# Side-chain substitutions in a minibinder against an actinomycete ester cyclase

The target was an ester cyclase from Actinomycetes, possibly one domain of a larger protein.

Target sequence: MSTPDQQADPTTATTDDATVAAVVRRFYEPFRTGDTSAYDEVLAPEWIDVPLAPGQEQGPGGMAGQIAAFRHAMPDYAVTHEDVIVQGDKVAVRNTVSGTHQGAFVGVQPTGRRIEMRTMDVHQVRDGKIVATWHLEDFAGLMAQLDAPADAPTHRAWS

The binder was a helical protein of 86 residues.

Starting sequence: MSPEEQFEELKRGARRARSLDELLDFFVENNLRIVELVEELLRKKGAEDLDFMEKRIVVNAVASLIISDSPMSVEDEVDELIRRFR

The site spanned the target's Pro51–Gln56 loop, strand residues including Trp134 and Glu137, and a hydrophobic patch around Val106 and Phe139. The binder faced it with helices 2, 3 and 4. All structures and binding changes described here were computed, not measured.

## Methionine in place of Arg84

Arg84, on binder helix 4, packed against target Met143 and formed a salt bridge with Asp147. With methionine there, predicted binding dropped sharply. The model found no reliable pose, leaving the cause uncertain.

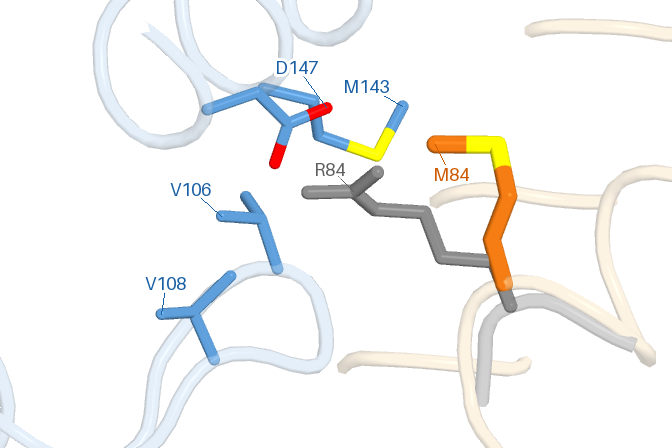
Methionine in place of Arg84, overlaid on the earlier pose near Met143 and Asp147, with the old side chain gray, the new one orange and target residues blue. Here and below, any dashes link polar atoms that lie close in one sampled model; the text counts only contacts that most of the models share.

## Glutamine in place of Asn31

Asn31, on helix 2, hydrogen-bonded to the target backbone at Asp49 and Leu52 and rested against Val50 and Leu52. Glutamine left the binder weaker in the prediction. The same contacts persisted, so they did not explain the loss; the longer amide may have fitted less comfortably.

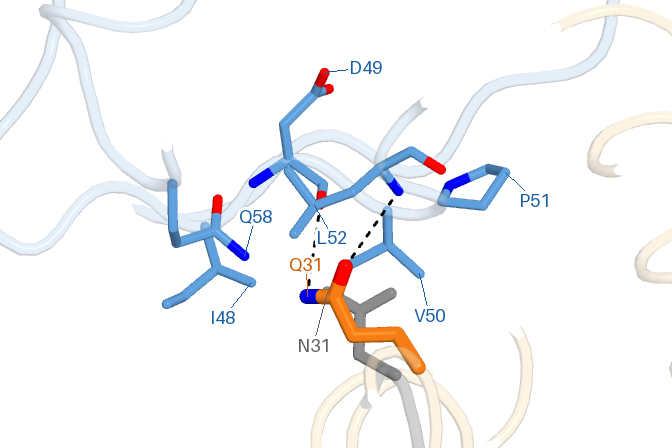
Glutamine in place of Asn31, beside target Asp49, Val50 and Leu52.

## Alanine in place of Leu24

Leu24, on helix 2, lay against target Lys90 and Trp134, with a backbone hydrogen bond to the latter. With alanine, computed affinity fell below the working design's. Only the packing on Trp134 remained, suggesting that a methyl group covered too little of this surface.

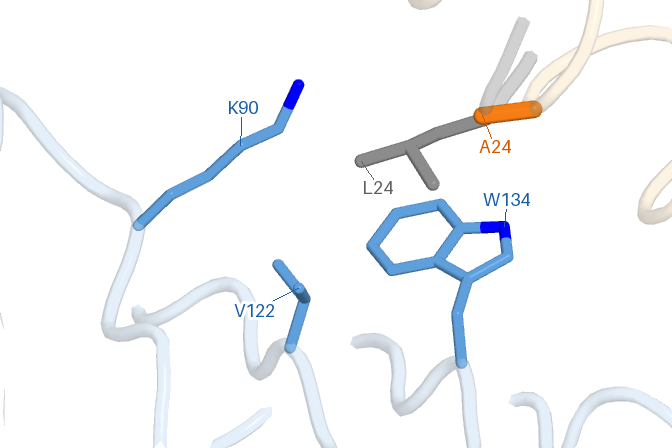
Alanine in place of Leu24, near target Lys90 and Trp134.

## Proline in place of Phe52

Phe52, on helix 3, packed against target Ala53, Gln56 and Gln66. Against the working design, the proline variant lost heavily on predicted affinity. Proline made no lasting target contact. Losing the ring's fit probably mattered, and proline may also have disturbed the helix.

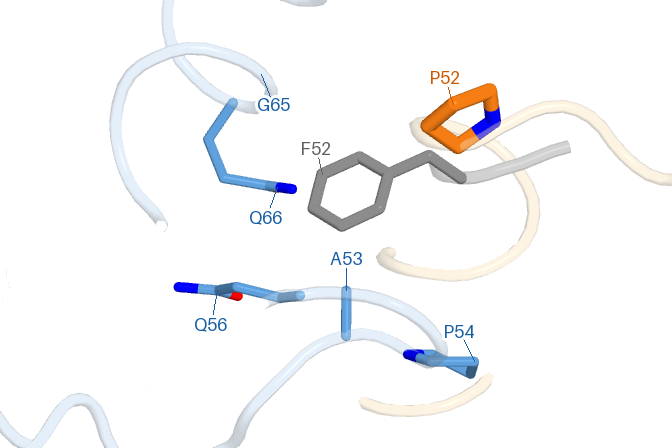
Proline in place of Phe52, near target Ala53, Gln56 and Gln66.

## Valine in place of Ile57

Ile57, on helix 3, touched target Val106 and Phe139. When valine was tried, modelled binding rose greatly, and this became the working design. Valine touched the same residues, so the contacts offered no explanation. A smaller branched side chain may have let the helix settle more easily against the hydrophobic patch.

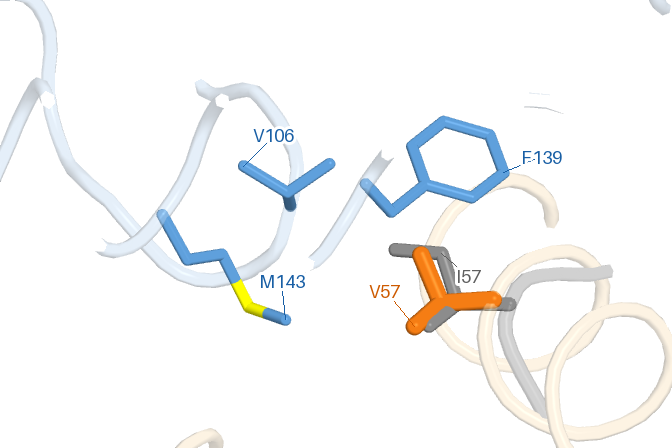
Valine in place of Ile57, beside target Val106 and Phe139.

## Methionine in place of Ile67

Ile67, farther along helix 3, rested on target Trp134. Methionine gave a binder predicted to be about equally good, and isoleucine stayed. The new side chain only grazed Leu136, suggesting that this peripheral position contributed little.

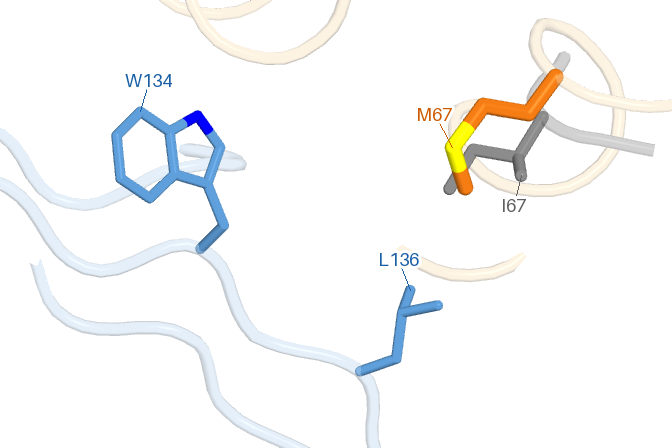
Methionine in place of Ile67, near target Trp134 and Leu136.

## Glutamine in place of Arg56

The binder's Arg56, on helix 3, formed a salt bridge with target Glu137, hydrogen-bonded to Gln66 and His135, and packed against Ala53 and Phe139. With glutamine, predicted affinity was greatly diminished. Only the bond to Gln66 survived. The shorter, neutral side chain apparently lacked the reach and charge to tie these parts of the site together.

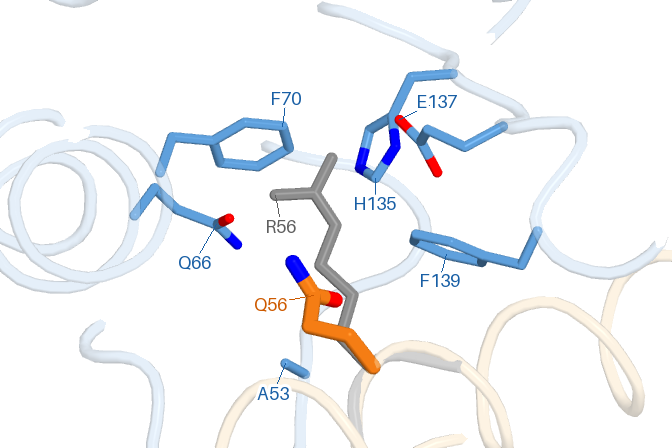
Glutamine in place of Arg56, among target Gln66, His135, Glu137 and Phe139.

## Arginine in place of Val28

In the working design, Val28 on helix 2 only brushed target Ile48 and Val50. The arginine variant won on computed affinity and became the working design, retaining Val57. Arg28 packed against Ile48 and Trp134 and hydrogen-bonded to Gln124, while binder Arg56 gained a salt bridge with target Asp49. Arginine's long stem probably covered nonpolar surface while its tip reached a polar partner.

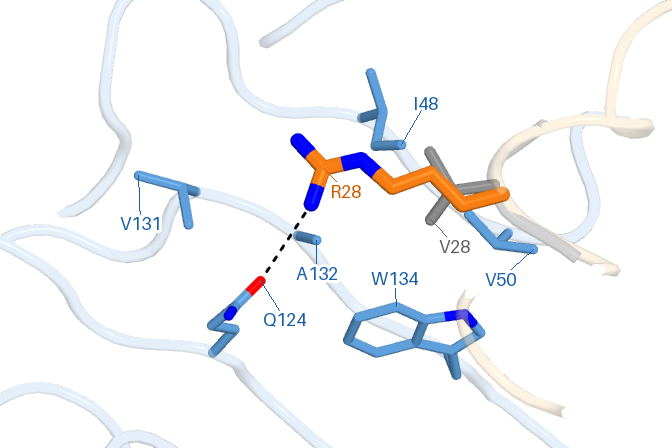
Arginine in place of Val28, near target Ile48, Gln124 and Trp134.

## Alanine in place of Asn31

Asn31 still bonded to the target backbone at Asp49 and Leu52 and touched Val50. With alanine, binding dropped steeply, according to the model. The Val50 contact remained, but the hydrogen bonds vanished, as did binder Asn60's bond to target Glu137. Together with the glutamine result, this suggested a need for an amide of just asparagine's length.

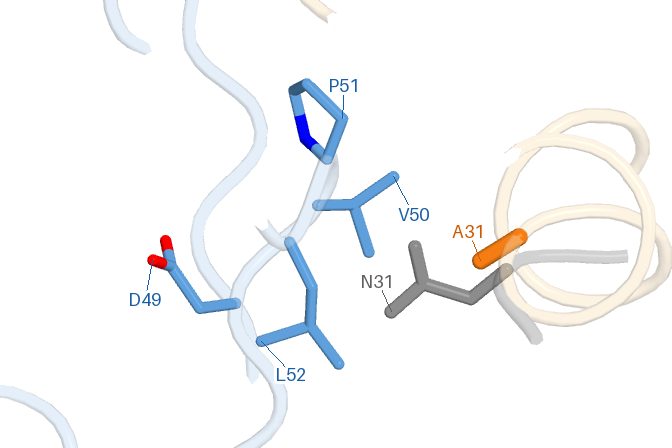
Alanine in place of Asn31, beside target Asp49, Val50 and Leu52.

## Serine in place of Leu24

Binder Leu24 still lay against target Lys90 and Trp134. Serine made for a much weaker binder in the prediction. It kept the packing and backbone bond with Trp134 but lost Lys90, and binder Arg56 lost its salt bridge with target Glu137. Like alanine, serine was probably too small, and its hydroxyl may have suited the nonpolar surface poorly.

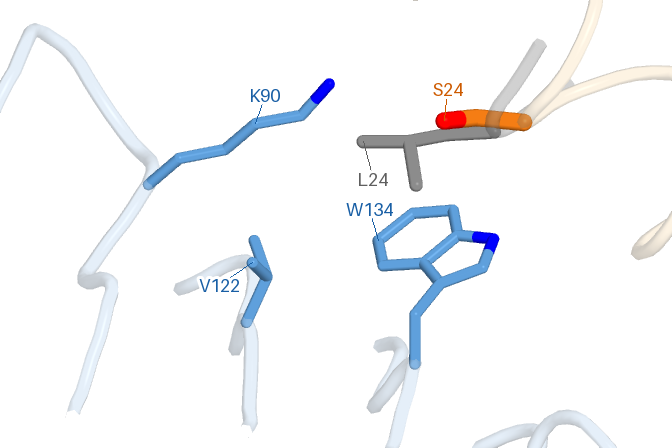
Serine in place of Leu24, near target Lys90 and Trp134.

## Phenylalanine in place of Arg84

Binder Arg84 still touched target Met143 and paired with Asp147. With phenylalanine, predicted affinity was roughly retained, and arginine stayed. The ring packed against Val108 and Met143, perhaps offsetting the lost salt bridge. Charge therefore seemed dispensable here, and its loss alone could not explain the methionine result.

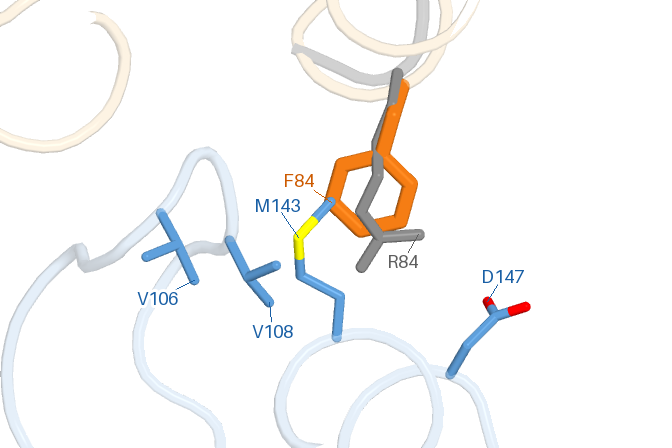
Phenylalanine in place of Arg84, near target Val108, Met143 and Asp147.

## Tyrosine in place of Asn60

Asn60, on helix 3, hydrogen-bonded to the backbone of target Glu137 and touched Phe139. The tyrosine variant lost to the working design on modelled affinity. Yet it packed against Pro51, His135, Leu136, Glu137 and Phe139, and bonded to His135 and Glu137. Binder contacts with target Ala53 and Pro54 shifted, hinting that the ring crowded the interface.

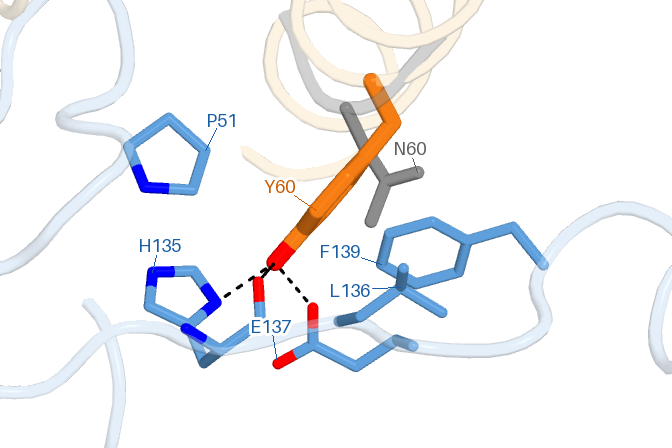
Tyrosine in place of Asn60, among target Pro51, His135, Glu137 and Phe139.

## Alanine in place of Phe27

Phe27, on helix 2, made only glancing contact with target Val50 and Trp134. With alanine, predicted binding fell sharply. Alanine packed against Val50, but binder Arg56 lost its salt bridge to target Asp49, and binder Asn60 its bond to Glu137. The ring may have supported the binder's own helix packing, positioning other residues.

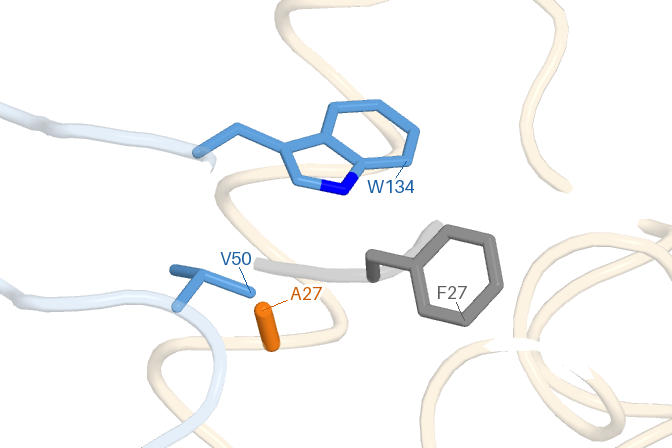
Alanine in place of Phe27, near target Val50 and Trp134.

## Glutamate in place of Ser64

Ser64, on helix 3, just reached target Leu136. Glutamate left predicted binding about equal, and serine stayed. Glu64 packed against Leu136, while binder Leu24 lost its target contacts and Leu20 met target Lys90. Binder Asp21 bonded to target Gln124 but approached the like-charged Asp89. Gains and losses may have cancelled.

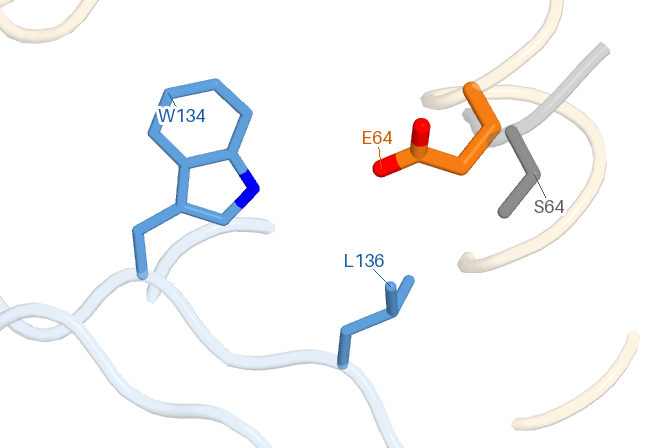
Glutamate in place of Ser64, near target Trp134 and Leu136.

## Tryptophan in place of Phe52

Binder Phe52 still sat against target Ala53, Gln56 and Gln66. With tryptophan, computed affinity fell far below the working design's. The larger ring added Gly65 and Ala69, but binder Leu24 lost Lys90 and its bond to Trp134, and Arg28 lost its bond to Gln124. The bulk may have shifted the binder; taken with proline, this suggested a space sized for phenylalanine.

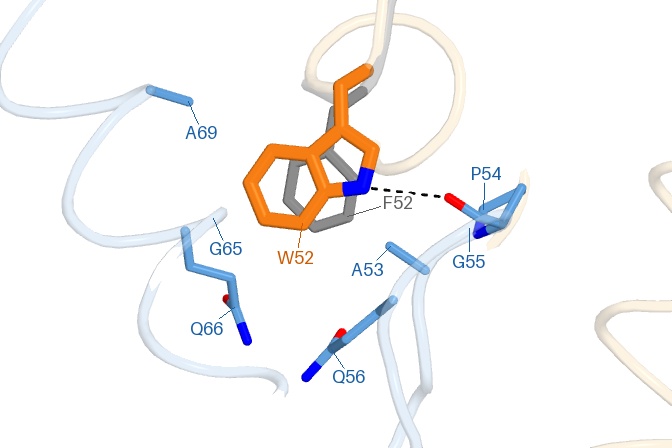
Tryptophan in place of Phe52, among target Ala53, Gln56, Gly65, Gln66 and Ala69.

## The final design

The best design carried valine in place of Ile57 and arginine in place of Val28. It was predicted to bind far better than the start, with a confidently modelled interface.

Final sequence: MSPEEQFEELKRGARRARSLDELLDFFRENNLRIVELVEELLRKKGAEDLDFMEKRVVVNAVASLIISDSPMSVEDEVDELIRRFR

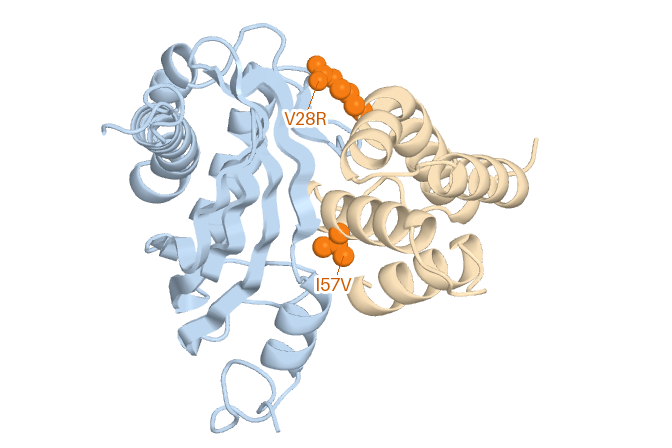
The final complex, with the target pale blue, the binder pale orange, and the substituted Arg28 and Val57 side chains as orange spheres.

## What this target wants from a binder

On helix 3, the predictions favored Arg56 reaching target Asp49, Gln66, His135 and Glu137, with compact Val57 and Asn60 against target Phe139. Phenylalanine suited binder position 52, beside target Ala53 and Gln66.

On helix 2, they favored Asn31 bonding to the target backbone, hydrophobic Leu24 over target Lys90 and Trp134, and long Arg28 reaching target Gln124. Phe27 appeared important despite its faint contact.

Binder positions 64 and 67 tolerated the substitutions tried, and position 84 accepted arginine or phenylalanine but not methionine. The predictions argued against shrinking Leu24, Phe27 or Arg56, changing the length of Asn31, putting proline at 52, or enlarging the side chains at 52 and 60, where extra contacts came with weaker computed binding.